# Fitting an antibody Fv to an AlpA family phage regulatory protein

The site on this AlpA family phage regulatory protein posed a problem of mixed chemistry. Exposed tryptophans and leucines offered nonpolar surface, but they lay among basic and acidic side chains and loop backbone, polar groups that are costly to bury without a partner.

Target sequence: MNRNYVINERERRAITGISRSTWHRWEKAGLVPRRIQLGPRRVAWYLADINDWLEERARDTDPLTT

Starting antibody Fv: VH: QVHLVQSGAEVKKPGASVKVSCKASGYTFTKRYIHWVRQAPGQRLEWMGWIEPKSGDTRYSQKFQDRVTITRDTSASTAYMELSSLRSEDTAVYYCALGGYFLKRPGFGIWGQGTMVTVSS VL: DIVMTQSPDSLAVSLGERATINCKSSQNLLDSDVKKSMLAWYQQKPGQPPKLLFYWASSRQSGVPDRFSGSGSGTDFTLTISSLQAEDVAVYYCHQLYDQPSTFGGGTKVEIK

Backbone model:
Amino acid sequence: MNRNYVINERERRAITGISRSTWHRWEKAGLVPRRIQLGPRRVAWYLADINDWLEERARDTDPLTT
Amino acid sequence: QVHLVQSGAEVKKPGASVKVSCKASGYTFTKRYIHWVRQAPGQRLEWMGWIEPKSGDTRYSQKFQDRVTITRDTSASTAYMELSSLRSEDTAVYYCALGGYFLKRPGFGIWGQGTMVTVSS
Amino acid sequence: DIVMTQSPDSLAVSLGERATINCKSSQNLLDSDVKKSMLAWYQQKPGQPPKLLFYWASSRQSGVPDRFSGSGSGTDFTLTISSLQAEDVAVYYCHQLYDQPSTFGGGTKVEIK
Repeated sequence: MNRNYVINERERRAITGISRSTWHRWEKAGLVPRRIQLGPRRVAWYLADINDWLEERARDTDPLTT
Repeated sequence: QVHLVQSGAEVKKPGASVKVSCKASGYTFTKRYIHWVRQAPGQRLEWMGWIEPKSGDTRYSQKFQDRVTITRDTSASTAYMELSSLRSEDTAVYYCALGGYFLKRPGFGIWGQGTMVTVSS
Repeated sequence: DIVMTQSPDSLAVSLGERATINCKSSQNLLDSDVKKSMLAWYQQKPGQPPKLLFYWASSRQSGVPDRFSGSGSGTDFTLTISSLQAEDVAVYYCHQLYDQPSTFGGGTKVEIK
């Protein structure tokens, strides 16, 4: 319920099962929720965005194609 | 029903700018990236960039980086692509398309009808 | 950039016969985490936007007739129309989404012989 809760790279990888290099490539391609930069060497993701991504991947049909 | 409806055809002179709109309906506007793709007459499709409407973040093809600006208005469910310093080789049909965010399906499944931009000397 | 090369540039096929379109990428498109190649196929008719036919190389988009099939992995991909119909006259494009910028093939124009 806390849409502002953020997770780090380790947590994102643990939740999604997707490697750092693959996730980064997907981010550049506009295929996954993008990181937010919290500081010079500190990145994070909104947990809500990662959860939304997981929910869409679990569906049998793409909602954009009927 | 998901739709992308683009603004009408434009005729421009070299050196001018053009701004094409793409109005989305039938889905939650902030949930999907919008991509811009152009096609010059008889040529292949060419990806220009994307916007993540929730954040407003963009990424551009290096070819267009210096001349393209993609924006959005979330209250109007509309994305915009502006191309500056137009040249005759920018004559093309410009499309907006929905990309695979939250994918099972990487590919552009929904396209706008296209906007013809003609740059004549 | 990943270069996408299609062959042939154009193809004339009799109604009811098989049409075969090839697409080759300059780099491996296989995504190691999902074990599928990030390649899409589109059909484009004059004056219309592209229509998605396949994603993940071989996964059929809803509404695409069974006579179309996509195959291949890695760097070599094929779109096949098993029995060409009049409405299949179009230009066909492959599209890699593996790495930015995503890039399209040069197209293959399919015509009735």

Every structure and ranking here was predicted by computation, and none was measured. Binder residues carry HC (heavy chain) or LC (light chain), and unlabelled residues belong to the target. Numbering runs sequentially along each chain. Each design was compared with the baseline, the best design up to that point.

## 1. LC p.Asp31Arg and p.Asp33Asn

This pair of CDR-L1 changes ranked worse. LC Asp31 had formed a salt bridge with Arg25 and hydrogen-bonded to Trp26, while LC Asp33 had hydrogen-bonded to Ser19 and Thr22. The design could not be placed reliably. Bringing a positive charge toward Arg25 was a plausible cause, though the changes were not separated.

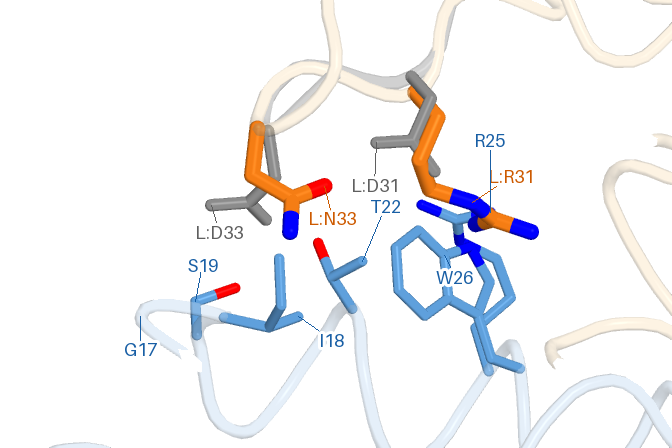
LC p.Asp31Arg and p.Asp33Asn overlaid on the earlier pose near Thr22, Arg25 and Trp26, with old side chains gray, new ones orange and target residues blue. Dashes in these pictures mark polar contacts in a single prediction; a bond that most other predictions lack is treated as absent in the text.

## 2. LC p.Tyr98Arg

With arginine at this CDR-L3 position, the ranking held about level. It packed against Arg25 as the tyrosine had, but lost the backbone hydrogen bond and brought like charges together. New contacts elsewhere, including HC Glu52 against Arg34, may have compensated.

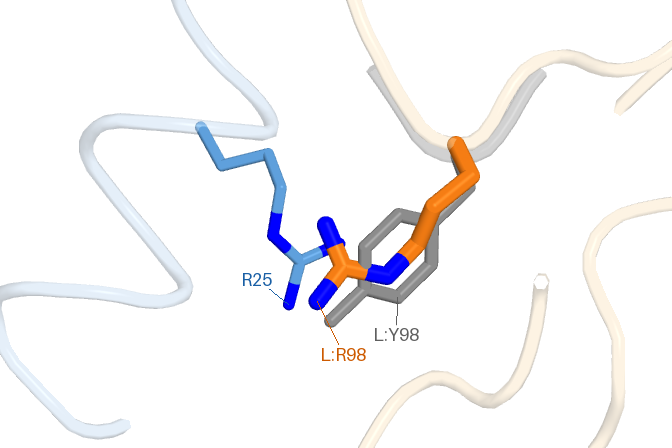
LC p.Tyr98Arg beside Arg25.

## 3. HC p.Arg59Lys

This CDR-H2 change made little difference to the ranking. HC Arg59 had rested against Lys28, close to the like charge of Arg34. Lysine avoided that approach but only grazed Lys28, so the effects may have cancelled.

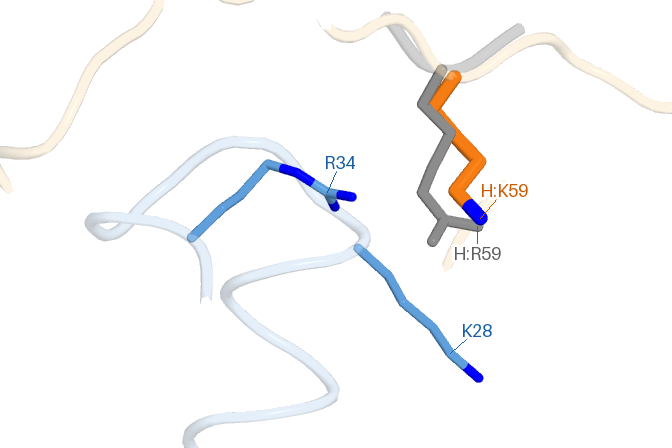
HC p.Arg59Lys with Lys28 and Arg34.

## 4. HC p.Tyr101Trp and p.Leu103Phe

Enlarging these CDR-H3 residues left the ranking about the same. HC Trp101 reached Pro33, where the tyrosine had made no consistent contact, and HC Phe103 added Trp26 and Trp53 to the leucine's contact with Leu31. The nonpolar patch accepted larger rings without evident reward.

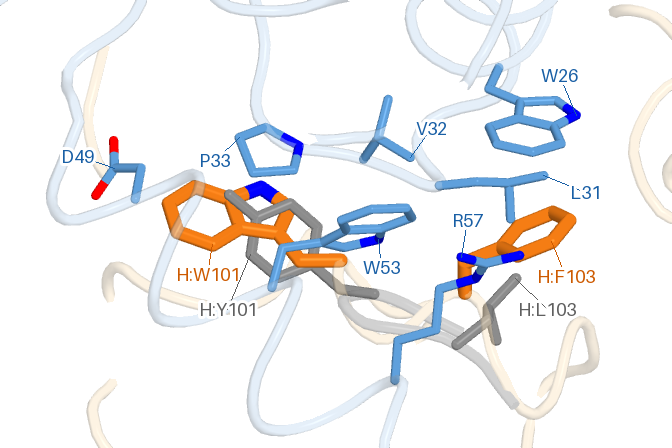
HC p.Tyr101Trp and p.Leu103Phe near Trp26, Leu31, Pro33 and Trp53.

## 5. LC p.Gln100Phe

Phenylalanine here in CDR-L3 ranked better and entered the baseline. Like the glutamine, it lay against Lys28, whose methylene chain can support a ring. Elsewhere, HC Tyr33 gained contact with Arg34, HC Ile110 with Leu64 and LC Met38 with Trp26, while HC Arg105 lost its hydrogen bond to Thr65. The benefit may have come from this wider settling.

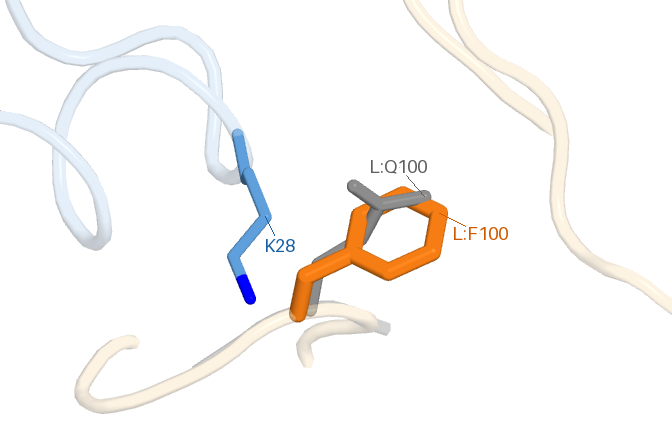
LC p.Gln100Phe beside Lys28.

## 6. HC p.Tyr101Ser and LC p.Phe100Leu

Together these ranked worse. In the new baseline, HC Tyr101 covered Val32, Pro33 and Trp53, and LC Phe100 met Lys28. No dependable binding mode emerged with both rings removed, and neither change could be blamed individually.

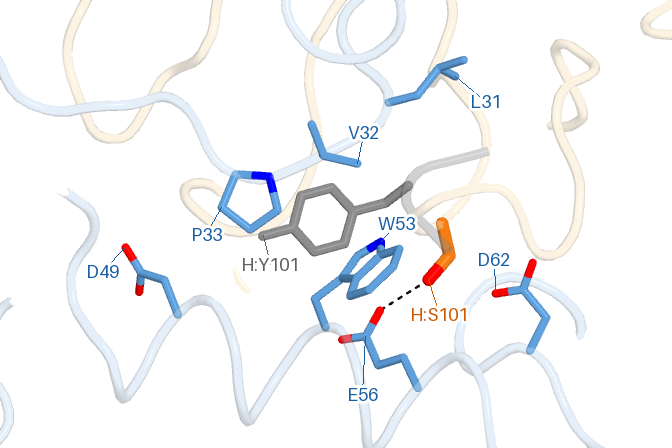
HC p.Tyr101Ser near Val32, Pro33 and Trp53.

## 7. HC p.Tyr101Pro and LC p.Val34Phe

The design ranked below the baseline. HC Pro101 gave up Val32, Pro33 and Trp53 and merely brushed Asp62. In CDR-L1, LC Phe34 kept the valine's contact with Trp26 and added Ile18 and Arg57. Lost packing or proline's constraint on the loop may have outweighed that addition.

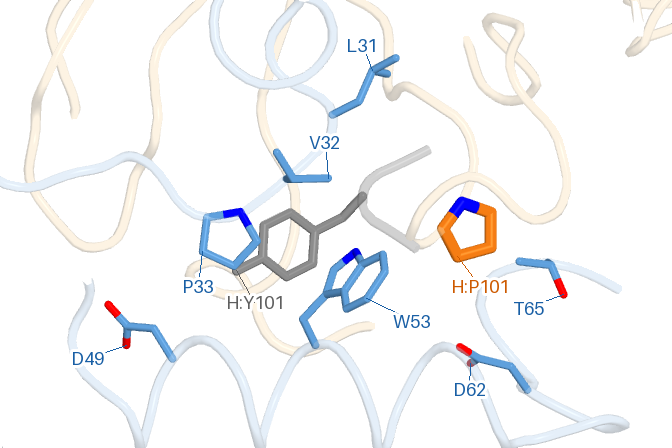
HC p.Tyr101Pro with Val32, Pro33, Trp53 and Asp62.

## 8. HC p.Tyr33Arg and LC p.Tyr98Val

Replacing both tyrosines ranked far worse. HC Tyr33, in CDR-H1, had packed against Gly30 and Arg34 and hydrogen-bonded to the Val32 backbone, while LC Tyr98 had engaged Arg25. The resulting pose was uncertain. Repulsion from Arg34 and lost packing on Arg25 were both possible explanations.

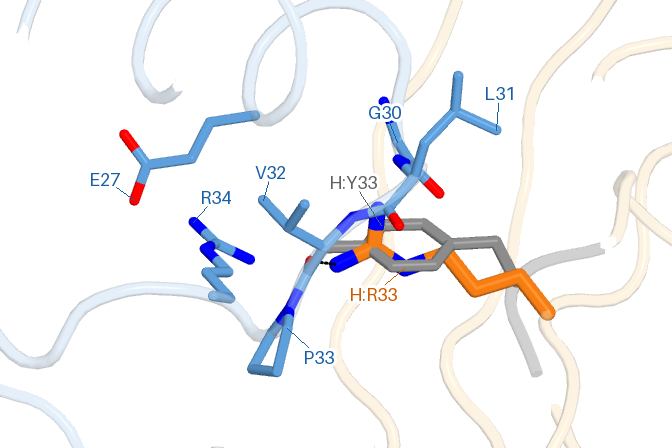
HC p.Tyr33Arg near Gly30, Val32 and Arg34.

## 9. LC p.Tyr98Ile

Isoleucine alone ranked worse. No reliable placement replaced the tyrosine's packing and backbone hydrogen bond with Arg25. Since arginine had been tolerated and valine had featured in a poorer design, the position seemed to prefer long side chains to short, β-branched ones.

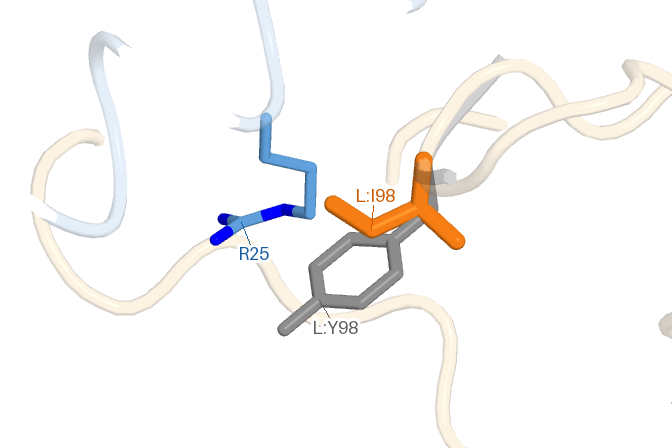
LC p.Tyr98Ile beside Arg25.

## 10. LC p.Ser32Leu and p.Phe100Asp

This combination ranked roughly level with the baseline. LC Ser32 had only skimmed Thr22, and the leucine found no lasting partner. LC Asp100 stayed against Lys28, with a complementary charge but no salt bridge. A ring therefore did not appear essential there, although the baseline kept it.

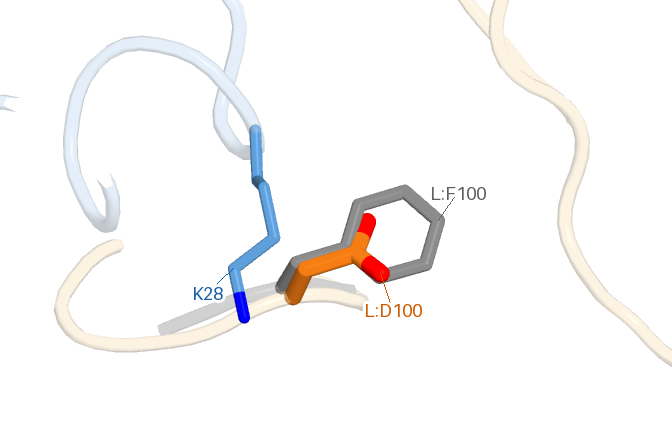
LC p.Phe100Asp beside Lys28.

## 11. HC p.Arg105Trp

The ranking barely moved with this CDR-H3 change. HC Arg105 had touched Asp62 and Thr65, whereas tryptophan spread along Arg59, Asp60, Thr61 and Asp62. Covering more of this polar loop with a ring brought no evident advantage.

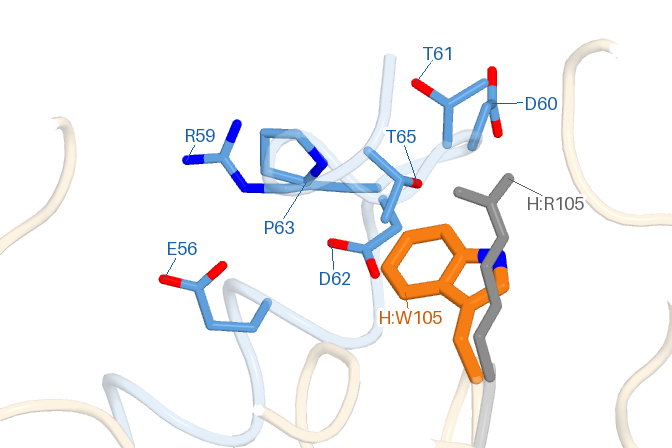
HC p.Arg105Trp along the loop from Arg59 to Thr65.

## 12. HC p.Tyr33Phe

Removing the hydroxyl left the design ranked about the same. The hydrogen bond to Val32 disappeared, but the ring remained on Gly30 and Arg34. That bond seemed dispensable, though a new salt bridge from HC Lys31 to Asp52 may have masked a cost.

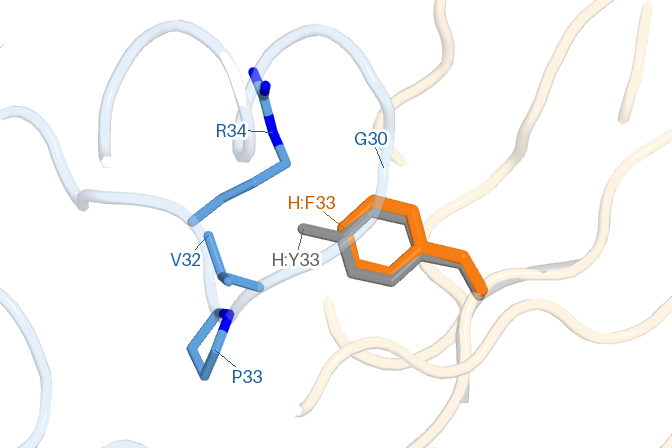
HC p.Tyr33Phe with Gly30, Val32 and Arg34.

## 13. HC p.Tyr101Leu and p.Leu103Val

These smaller side chains ranked on a par with the baseline. HC Leu101 traded Val32, Pro33 and Trp53 for Glu56. HC Val103 retained the leucine's contacts with Trp26 and Leu31 but lost Trp53. The tyrosine's particular contacts thus appeared replaceable.

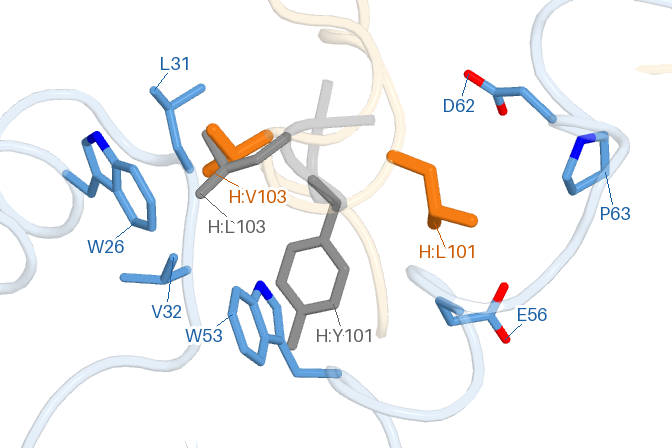
HC p.Tyr101Leu and p.Leu103Val near Trp26, Leu31, Trp53 and Glu56.

## 14. HC p.Gly100Ser and p.Gly109Tyr

Replacing these CDR-H3 glycines ranked better, and both changes were carried forward. HC Ser100 lightly touched Gly30 as well as Leu31. HC Tyr109 packed against Leu64, which the glycine had not engaged, while HC Ile110 lost that contact. In CDR-H1, HC Lys31 gained a salt bridge with Asp52 and HC Arg32 lost one with Glu56. Aromatic cover for Leu64 or a stiffer loop could have helped, but neither change was tested alone.

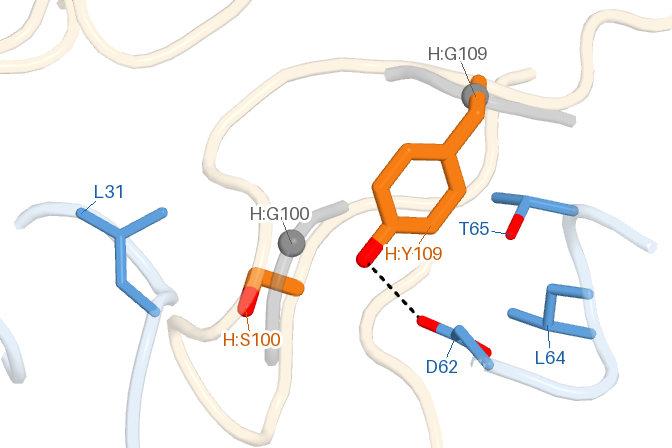
HC p.Gly100Ser and p.Gly109Tyr with Leu31 and Leu64.

## 15. HC p.Lys104Leu

This single CDR-H3 change ranked far worse. The lysine had packed against Arg57 and hydrogen-bonded to the backbone of Glu56, Arg59 and Thr61. Leucine packed against Trp26 and Arg57 but had no side-chain donor, and HC Leu103 also lost its backbone hydrogen bond to Arg57. The lysine's ammonium group probably anchored the loop among carbonyls at the end of the target's helix.

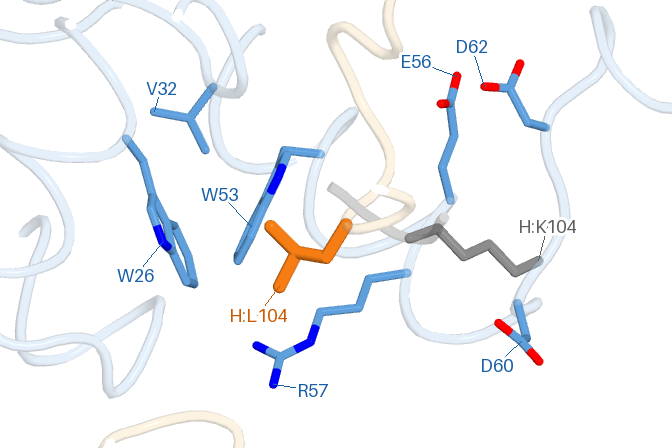
HC p.Lys104Leu near Trp26, Glu56 and Arg57.

## 16. HC p.Lys31Arg and p.Arg32His

The design with these CDR-H1 changes ranked better and became the baseline. HC Arg31 kept the salt bridge to Asp52 and added one to Glu56, as a broad guanidinium group can. HC His32 gave up the arginine's salt bridge with Asp62 but packed against Pro63 as well as Leu64. HC Phe102 also gained Pro33. Both new residues plausibly suited their surroundings, though their shares of the gain were unresolved.

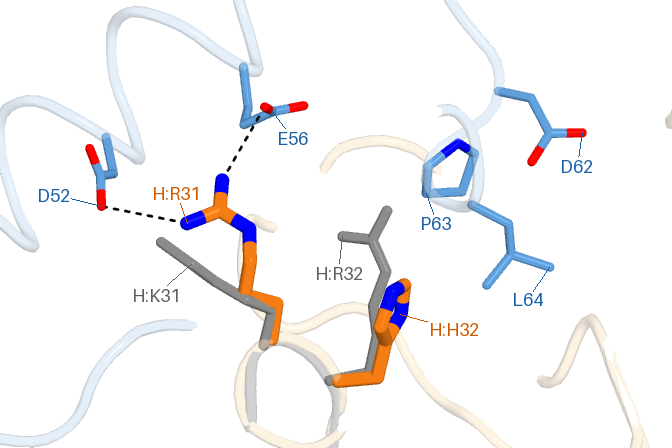
HC p.Lys31Arg and p.Arg32His with Asp52, Glu56, Asp62, Pro63 and Leu64.

## 17. HC p.Glu52Gln and p.Tyr101Ser

A worse ranking followed these changes. HC Glu52, in CDR-H2, had packed against Arg34 and hydrogen-bonded to its backbone, but glutamine scarcely reached it. HC Ser101 made only glancing contacts where the tyrosine had rested on Val32 and Pro33, and HC Tyr33 lost packing on Leu31 and Val32. Either change could have loosened the hold on this loop.

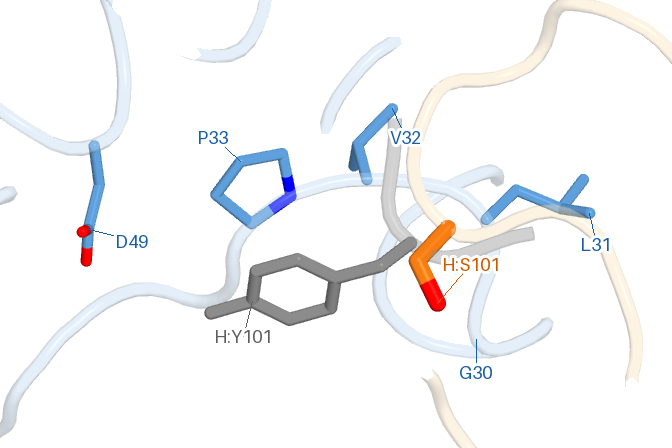
HC p.Tyr101Ser near Gly30, Leu31, Val32 and Pro33.

## What the target favored

Design 16 was the best overall, ranking far better than the start with a confidently predicted interface. It combined LC p.Gln100Phe with HC p.Lys31Arg, p.Arg32His, p.Gly100Ser and p.Gly109Tyr.

Final sequence: VH: QVHLVQSGAEVKKPGASVKVSCKASGYTFTRHYIHWVRQAPGQRLEWMGWIEPKSGDTRYSQKFQDRVTITRDTSASTAYMELSSLRSEDTAVYYCALGSYFLKRPGFYIWGQGTMVTVSS VL: DIVMTQSPDSLAVSLGERATINCKSSQNLLDSDVKKSMLAWYQQKPGQPPKLLFYWASSRQSGVPDRFSGSGSGTDFTLTISSLQAEDVAVYYCHQLYDFPSTFGGGTKVEIK

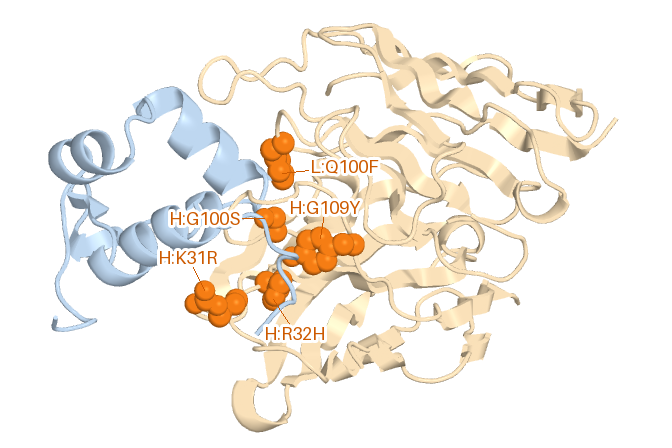
The final complex, with the target pale blue, the binder pale orange and side chains that differ from the start as orange spheres.

The predictions most clearly favored lysine at HC 104, donating hydrogen bonds to the backbone from Glu56 to Thr61. Beside it, they favored nonpolar residues at HC 101 to 103, against Trp26, Leu31, Pro33 and Trp53, with some freedom in size at HC 101 and 103. Rings at HC 33 and 50 covered the loop around Gly30, and LC Phe100 suited Lys28, although aspartate was tolerated there in a pair.

Mostly on the evidence of paired changes, the predictions also favored arginine at HC 31 facing Asp52 and Glu56, rings at HC 32 and 109 against Pro63 and Leu64, glutamate at HC 52 beside Arg34, and aspartates at LC 31 and 33 near Arg25 and Thr22.

They argued against leucine at HC 104 and β-branched residues at LC 98. Less certainly, they disfavored serine or proline at HC 101 and arginine at HC 33 or LC 31. Extra contact area alone did not reliably improve predicted binding, and it did not make up for lost hydrogen bonds at HC 104.